# Designing a Binder for a Strand Edge and a Greasy Helix on a LexA-Type Domain

The target is a LexA repressor DNA-binding domain-containing protein from unclassified Methylobacterium. LexA proteins are best known for repressing DNA-damage response genes.

Target sequence: MTDARAYGLTTRARELLAVLREWILVRGVTPTYAELAEEVGLNSKSGVHRLISQLEARGLVRRLPDKWQSITLVEPHTIALPEDVAFALRHAARAAGRTPEEHVAALVRHHCPAPSPF

The binder is a 63-residue minibinder, and this is the first working design: MVIELDIFGPSEEQKEVLSELEEFLEEAEKNGKSLEEAEKILESFLNYLATNFPKDAVITVRN

The two are predicted to dock like this:
């Protein structure tokens, strides 16, 4: 139990988290709610939904809003930007007509390493 | 301001990259910088982040 966010979870929620980690990290596949229900011995997807809500409230998983029953494991890593760099981000985002969040997402999503010219 | 990376099962290589990013920003924090210098640091940071977490990372920016 190395993750403080998992402290105090119910037994069923911890079981679900363990199943999620095995499928995603070991098998490389995101299970459906039906598969999760089967693995933890629940009779319905609504039981899975409730357990996922507990995990999400603790920041352990995140539901993807545009995908039916899609879940990711959250291993949050918080990187604090120095104030000078944070100001530069706001400045660059404003120049591009974006919020800072939009600006970072645009740069990361569309990142294409340029071939090195001579 | 913080950048939160919601990383889907980070590899050991990705964990090392996160550590390197933190060290890079800690070194950059030590001195006051012109806006131009800070913009270069930001660009380097974002390029490194994008190179190493392009597919499965969800990036959130928080104040």
């Amino acid at each position: 139990m190395t993750d403080a966010r998992a402290y105090g979870l119910t037994t069923r929620a911890r079981e679900l988290l363990a199943v999620l980690r095995e499928w995603i990290l070991v098998r490389g596949v995101t299970p459906t709610y039906a598969e999760l229900a089967e693995e933890v011995g629940l009779n319905s997807k609504s039981g899975v939904h409730r357990l996922i809500s507990q995990l999400e409230a603790r920041g352990l998983v995140r539901r993807l809003p545009d995908k039916w029953q899609s879940i990711t494991l959250v291993e949050p890593h918080t990187i604090a930007l120095p104030e000078d760099v944070a100001f530069a981000l706001r400045h660059a985002a404003r120049a591009a007509g974006r919020t800072p969040e939009e600006h970072v997402a645009a740069l990361v999503r569309h990142h294409c390493p340029a071939p090195s010219p001579f | 301001m913080v950048i939160e990376l919601d990383i889907f099962g980070p590899s050991e290589e990705q964990k090392e990259v996160l550590s390197e990013l933190e060290e890079f920003l800690e070194e950059a924090e030590k001195n006051g910088k012109s806006l131009e210098e800070a913009e270069k640091i930001l660009e380097s940071f974002l390029n490194y982040l994008a190179t190493n977490f392009p597919k499965d990372a969800v990036i959130t920016v928080r104040n």

The site poses a mixed chemical problem. A target strand, His77 to Leu81, offers backbone groups that want hydrogen-bonding partners. Beside it, Val85, Ala86, Ala88 and Leu89 form a greasy helical surface, with charged Arg21, Glu83, Asp84 and Arg90 close by. A binder has to satisfy all three features at once. It meets the strand with its own first strand (residues 3 to 8) and the greasy surface mainly with its second helix (residues 35 to 50).

No laboratory measurements stand behind this account: structures and binding outcomes alike are computed predictions.

## 1. Positions 39 and 42

Q: On the binder's second helix, Glu39 packs against the target's Ala88 and hydrogen-bonds to its His91, while Leu42 packs against the target's Val85 and Leu89. Would you expect p.Glu39Ile + p.Leu42Asn to help this binder engage the target?

A: No, it is predicted to hinder engagement. The model finds no reliable placement for the variant, so its new contacts can't be read. One likely factor is polar Asn42 facing a greasy patch, though the two swaps aren't separated. The working design stays.

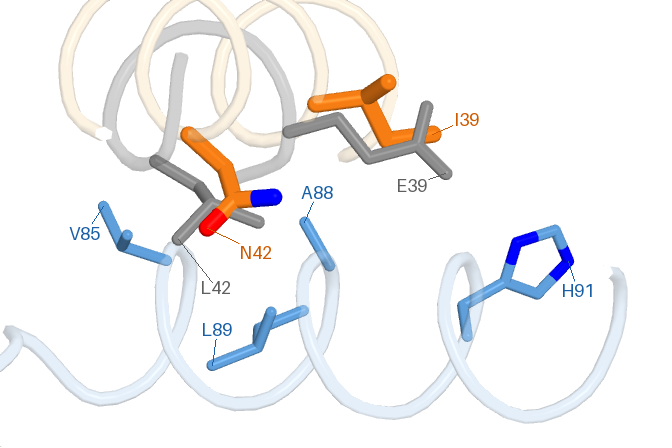
Close-up of p.Leu42Asn and p.Glu39Ile with target residues Val85, Ala88, Leu89 and His91; old side chains gray, new ones orange, target blue. These views use one predicted model apiece and draw its polar contacts as dashes; some don't hold up in repeat predictions, and the text doesn't count them.

## 2. Positions 42 and 47

Q: Leu42 sits on the target's Val85 and Leu89, and Asn47, further along the same helix, packs against the target's His111. Briefly: p.Leu42Ile + p.Asn47Gly and binding?

A: No real effect is predicted. Ile42 keeps Val85 and Leu89 and adds the target's Leu81, while Gly47 hardly reaches His111 and the binder's Ala38 loses Asp84. Ile is as greasy as Leu, which probably explains why position 42 still fits. The variant is not carried forward.

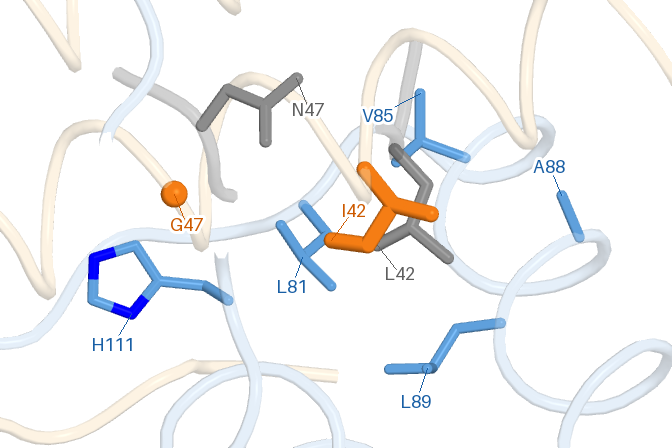
Close-up of p.Leu42Ile and p.Asn47Gly with target residues Leu81, Val85, Ala88, Leu89 and His111.

## 3. Positions 5 and 50

Q: Leu5, in the binder's first strand, pairs backbone to backbone with the target's His77. Ala50, on the second helix, packs against the target's Val108 and His111. Is the p.Leu5Gln + p.Ala50Glu variant worth pursuing for binding?

A: No, it is predicted to bind far worse. No trustworthy pose emerges. Glu50 would bring bulk and charge to a spot where a small Ala touched Val108, a plausible cause, but Gln5 may share the blame. The working design is unchanged.

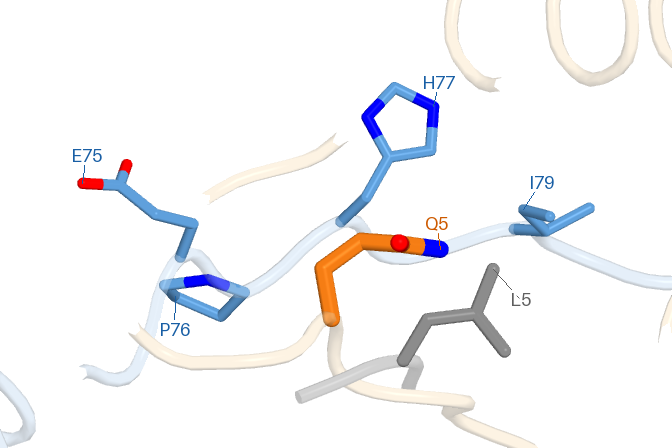
Close-up of p.Leu5Gln, the variant laid onto the earlier design's pose, with target residues Glu75, Pro76, His77 and Ile79.

## 4. Positions 33 and 45

Q: Lys33, in the loop before the second helix, packs on the target's Asp84 and forms a salt bridge with it. Phe45, on that helix, packs against the target's Ile79 and Leu81. Should p.Lys33Arg + p.Phe45Tyr be avoided?

A: Yes, predicted binding drops. The pose is too uncertain to show what replaces the old contacts. Arg keeps the positive charge, so loss of charge can't be the explanation; Tyr45 may suit its greasy neighbors less well because it is more polar. The working design stays.

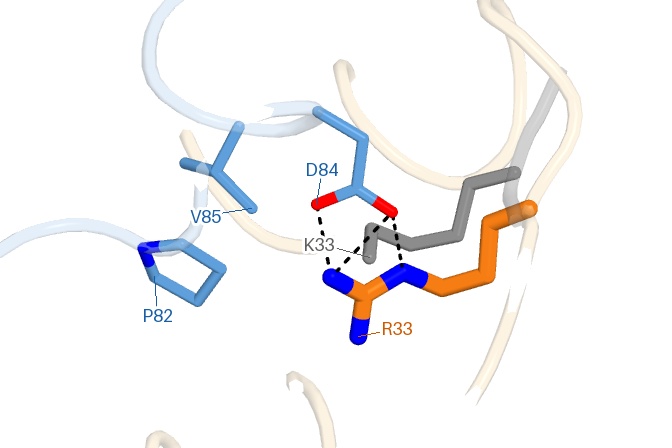
Close-up of p.Lys33Arg with target residues Pro82, Asp84 and Val85.

## 5. Positions 5 and 7

Q: Two first-strand residues pair through their backbones: Leu5 with the target's His77, and Ile7 with the target's Glu75. Classify the p.Leu5Phe + p.Ile7Glu variant as affinity-enhancing, affinity-reducing, or neutral toward the target.

A: Affinity-reducing, by prediction. The model can't place this variant with confidence. Glu7 would put a negative charge near the target's own Glu75, which may contribute, but the effect of Phe5 can't be told apart. Neither swap is kept.

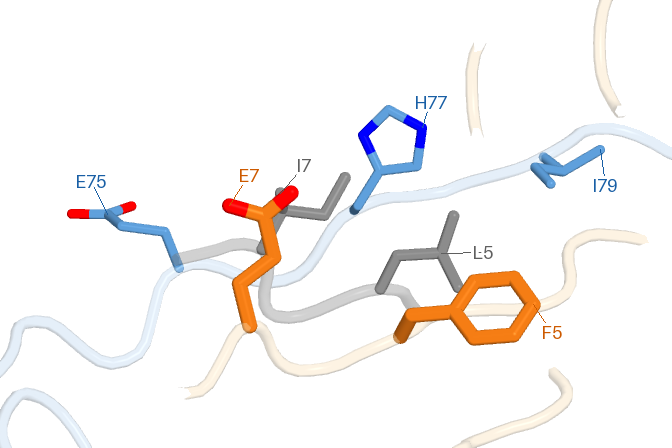
Close-up of p.Leu5Phe and p.Ile7Glu with target residues Glu75, His77 and Ile79.

## 6. Positions 3 and 5

Q: Ile3 pairs its backbone with the target's Ile79 and packs its side chain on Leu81; Leu5 pairs with the target's His77. Would p.Ile3Val + p.Leu5Tyr be considered an affinity-maturing change?

A: No, it is expected to erode affinity. Again there is no dependable pose. Val is smaller than Ile and could cover Leu81 less fully, but Tyr5 arrives at the same time, so the cause stays open. The working design remains.

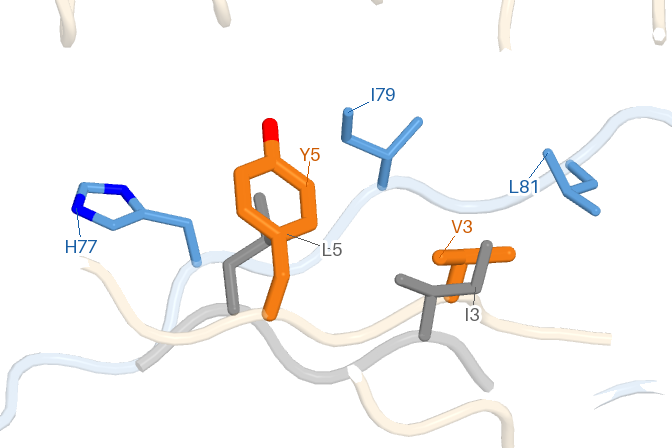
Close-up of p.Leu5Tyr and p.Ile3Val with target residues His77, Ile79 and Leu81.

## 7. Positions 1, 32 and 50

Q: Met1 pairs with the target's Leu81 through its backbone and packs on Leu81, Ala86, Leu89, Arg90 and Pro100. Gly32, in a loop, has no steady target contact. Ala50 packs on the target's Val108 and His111. Would you expect p.Met1Trp + p.Gly32Arg + p.Ala50His to help this binder engage the target?

A: No, the prediction is that it hinders engagement. The variant's placement is unresolved. All three swaps add bulk, which may be hard to fit at the two contacting positions. The working design is retained.

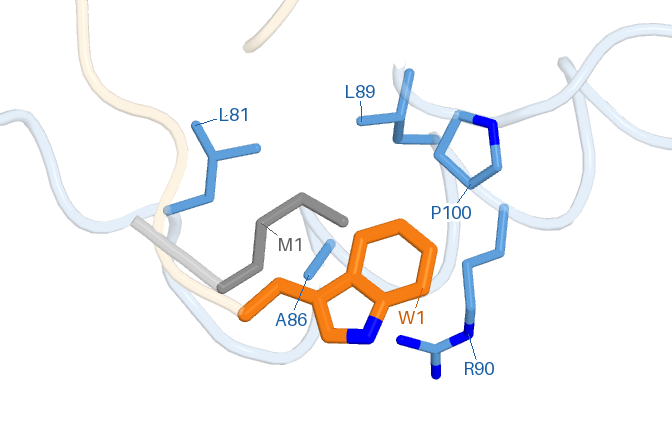
Close-up of p.Met1Trp with target residues Leu81, Ala86, Leu89, Arg90 and Pro100.

## 8. Positions 4 and 8

Q: In the first strand, Glu4 packs on the target's Pro76 and Phe8 on its Thr72. Briefly: p.Glu4Tyr + p.Phe8Tyr and binding?

A: It is predicted to improve, and this variant becomes the working design. The binder shifts on the target. Tyr4 now packs on Thr78 and Ala80; Tyr8 packs on Leu60 and Pro76 and hydrogen-bonds to Arg21. Ile3 now pairs with Leu81 and reaches Ala86, while Met1 gives up both residues but gains a backbone hydrogen bond to Arg90. Tyr8's hydroxyl, absent in Phe, probably helps, though the shift and Tyr4 may matter as much.

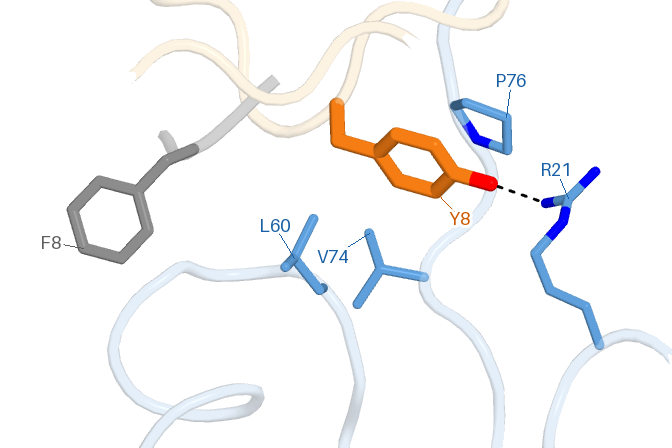
Close-up of p.Phe8Tyr, the old binder laid onto the new pose, with target residues Arg21, Leu60, Val74 and Pro76.

## 9. Positions 5 and 38

Q: In the shifted pose, Leu5 pairs with the target's Ile79 and packs on Leu81. Ala38, on the second helix, packs on the target's Asp84. Is the p.Leu5Lys + p.Ala38Leu variant worth pursuing for binding?

A: No, it is predicted to bind far worse, and the model offers no firm pose. A charged Lys5 is a poor match for greasy Leu81, a likely contributor, although Leu38 is not ruled out. The two-Tyr design remains the working design.

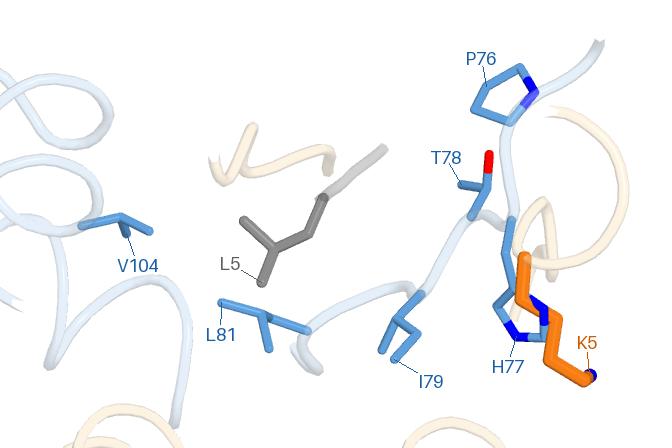
Close-up of p.Leu5Lys, the variant laid onto the earlier design's pose, with target residues Pro76, His77, Thr78, Ile79, Leu81 and Val104.

## 10. Positions 16, 19 and 22

Q: On the binder's first helix, Glu16 and Ser19 make no steady target contact, while Glu22 hydrogen-bonds to the target's His77 and packs on Ile79. Should p.Glu16Arg + p.Ser19Asp + p.Glu22Ser be avoided?

A: Not necessarily; it is predicted to be neutral. Asp19 now hydrogen-bonds to His77, Ser22 keeps only Ile79, and Arg16 still touches nothing steadily. One His77 bond seems to stand in for another. Elsewhere, Lys33 loses its packing on Asp84, and Glu29 bonds to the backbone of Glu83 despite the like charges. The working design does not change.

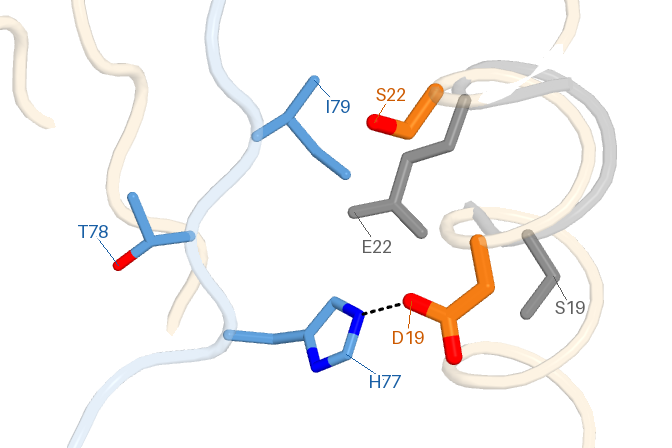
Close-up of p.Glu22Ser and p.Ser19Asp with target residues His77, Thr78 and Ile79.

## 11. Positions 1, 42 and 50

Q: Met1 makes a backbone hydrogen bond to the target's Arg90, Leu42 packs on Val85, Ala88 and Leu89, and Ala50 packs on Val108 and His111. Classify the p.Met1Trp + p.Leu42Trp + p.Ala50Thr variant as affinity-enhancing, affinity-reducing, or neutral toward the target.

A: Affinity-reducing, and by a large predicted margin. No credible arrangement is found. Trp is greasy but much larger than Leu, so crowding at position 42 is a reasonable suspicion, not an isolated cause. The variant is dropped.

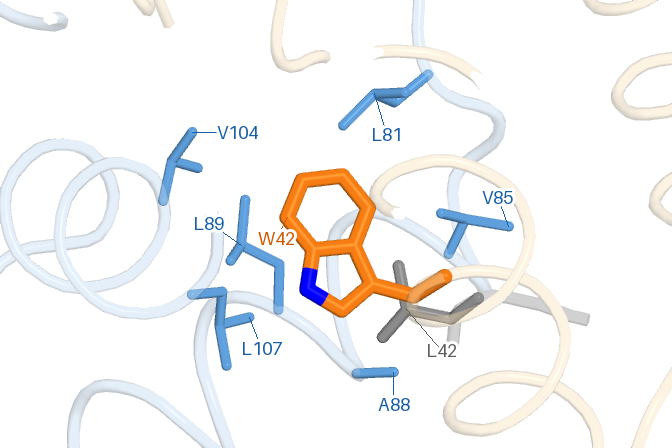
Close-up of p.Leu42Trp with target residues Leu81, Val85, Ala88, Leu89, Val104 and Leu107.

## 12. Positions 3 and 7

Q: Ile3 pairs with the target's Leu81 and packs on Leu81, Ala86, Leu89 and Arg90. Ile7 pairs with the target's His77 and packs on Ile79. Would p.Ile3Val + p.Ile7Leu be considered an affinity-maturing change?

A: No, it is predicted to erode affinity badly. Both new residues are still greasy, so polarity can't account for it. Size or shape may, but without a reliable pose the contacts don't explain so large a drop. The working design stands.

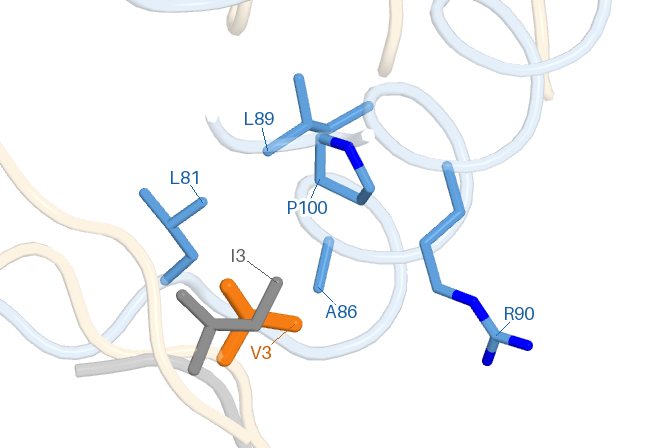
Close-up of p.Ile3Val with target residues Leu81, Ala86, Leu89, Arg90 and Pro100.

## 13. Positions 7, 8 and 56

Q: Ile7 pairs with the target's His77 and packs on Ile79. Tyr8 hydrogen-bonds to Arg21 and packs on Leu60 and Pro76. Asp56, in a loop, packs on the target's Ala6 and makes a backbone hydrogen bond to Arg58. Would you expect p.Ile7Ser + p.Tyr8Phe + p.Asp56Tyr to help this binder engage the target?

A: No, it is predicted to hinder engagement severely, with no settled pose. Phe8 lacks the hydroxyl that lets Tyr8 bond to Arg21, which fits the drop, but three swaps are entangled here. None is adopted.

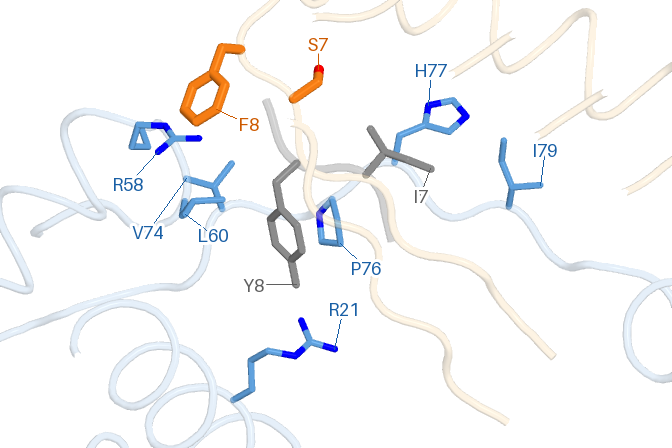
Close-up of p.Tyr8Phe and p.Ile7Ser, the variant laid onto the earlier design's pose, with target residues Arg21, Arg58, Leu60, Val74, Pro76, His77 and Ile79.

## 14. Positions 3, 38 and 43

Q: Ile3 pairs with the target's Leu81 and packs on Leu81, Ala86, Leu89 and Arg90; Ala38 packs on Asp84; Glu43, on the second helix, has no steady contact. Briefly: p.Ile3Met + p.Ala38Ile + p.Glu43Ile and binding?

A: No effect is predicted. Met3 keeps the pairing and most of the packing, exchanging Leu89 for Pro100. Ile38 moves to Val85, and Ile43 still touches nothing steadily. The cost is Lys33's salt bridge with Asp84. Met is also large and greasy, which likely explains why position 3 tolerates it. The working design is kept.

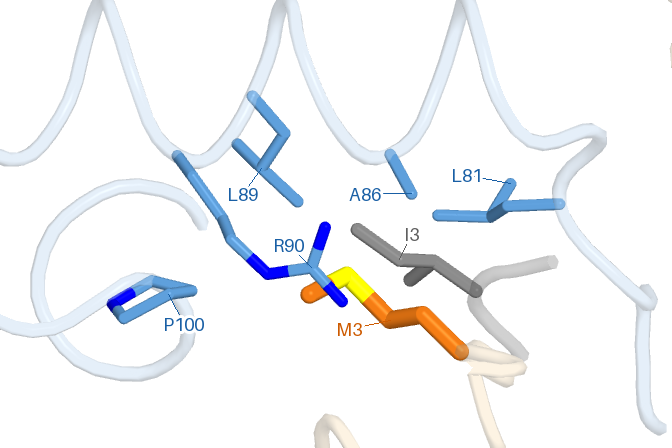
Close-up of p.Ile3Met with target residues Leu81, Ala86, Leu89, Arg90 and Pro100.

## 15. Positions 33, 55 and 60

Q: Lys33 packs on the target's Asp84 and forms a salt bridge with it. Lys55, in a loop, packs on the target's Arg109. Thr60, in the binder's second strand, only grazes the target's Glu101. Is the p.Lys33Met + p.Lys55Pro + p.Thr60Glu variant worth pursuing for binding?

A: Yes, it is predicted to bind better, and it becomes the working design. Met33 packs on Asp84 and Val85 and makes a backbone hydrogen bond to Asp84. Glu60 forms a salt bridge with Arg21, and Pro55 makes only slight contact with Tyr7. The opposite charges of Glu60 and Arg21 offer a likely reason, though no single swap can be credited. Glu22 loses its bond to His77.

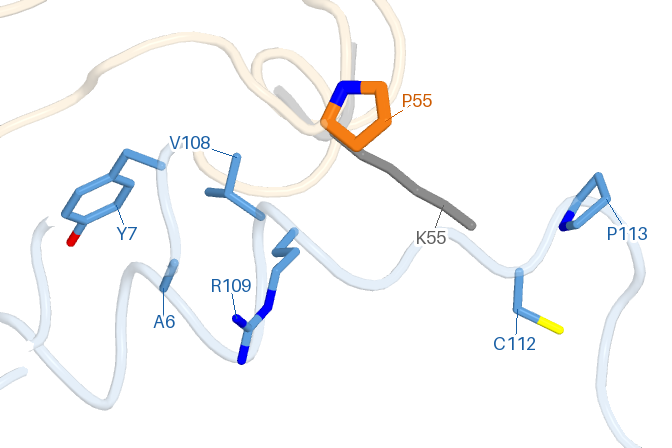
Close-up of p.Lys55Pro with target residues Ala6, Tyr7, Val108, Arg109, Cys112 and Pro113.

## 16. Positions 9 and 19

Q: Gly9, in the loop after the first strand, has no steady target contact, and Ser19 only brushes the target's His77. Should p.Gly9Asn + p.Ser19Asp be avoided?

A: No, it is predicted to boost binding, and it replaces the working design. Asn9's side chain hydrogen-bonds to the backbone of the target's Gly59, and Asp19 hydrogen-bonds to His77. Both swaps supply polar groups that Gly and Ser did not put to use, a plausible source of the gain. Tyr8 also picks up Val74, and Pro10 picks up His77.

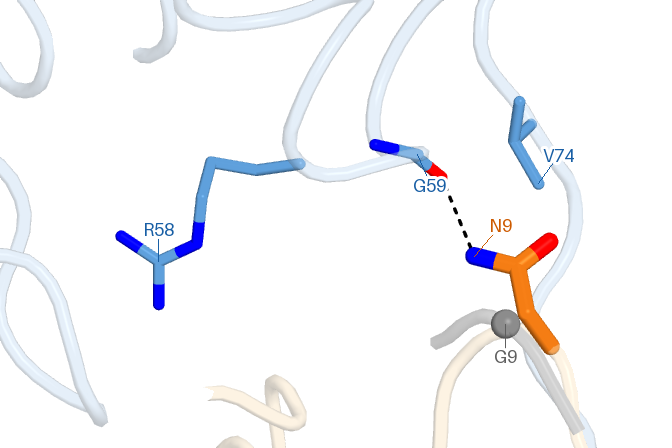
Close-up of p.Gly9Asn with target residues Arg58, Gly59 and Val74.

## What this target wants from a binder

The last working design is also the best overall, and it is predicted to bind far better than the starting one. Whether it binds in reality is unknown.

Final design: MVIYLDIYNPSEEQKEVLDELEEFLEEAEKNGMSLEEAEKILESFLNYLATNFPPDAVIEVRN

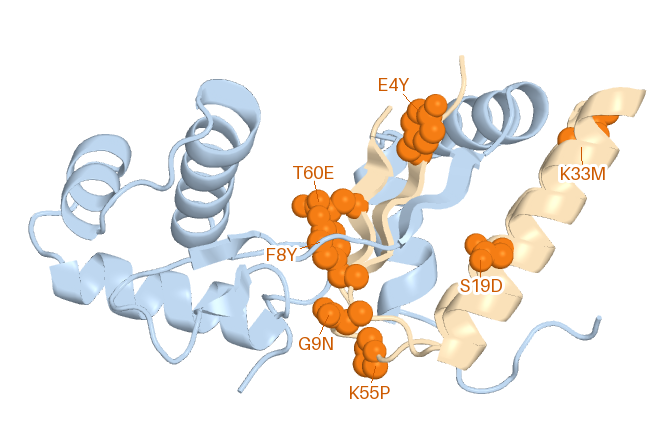
The whole final complex, target pale blue and binder pale orange, with the side chains that differ from the start as orange spheres.

The predictions favor a greasy first strand laid along the target's His77 to Leu81. Keep Ile3, Leu5 and Ile7. Met is tolerated at position 3, but Val appears only in losing variants, as does every replacement tried at 5 and 7, always alongside other swaps.

Around that strand, they favor Tyr4 over Thr78 and Ala80, and Tyr8 near Arg21. Polar or charged partners also appear in the improved variants: Glu60 for Arg21, Asn9 for the backbone of Gly59 and Asp19 for His77. Asp19 was neutral in an earlier combination, so its own value is uncertain.

On the second helix, position 42 needs a mid-sized greasy residue, Leu or Ile, against Val85 and Leu89; the variants with Asn or Trp there lose. Ala50 is best left small beside Val108, since Glu, His and Thr all appear in losing combinations. Phe45 is the safer choice near Ile79 and Leu81. At position 33, Met does well beside Asp84 and Val85, so a salt bridge there is not essential.

Avoid Trp at position 1, and be wary of adding negative charge near Glu83 and Asp84: the final design's Glu29 already sits close to both, though it also bonds to the backbone of Asp84. Because nearly every verdict covers several swaps at once, these are leads to test one at a time.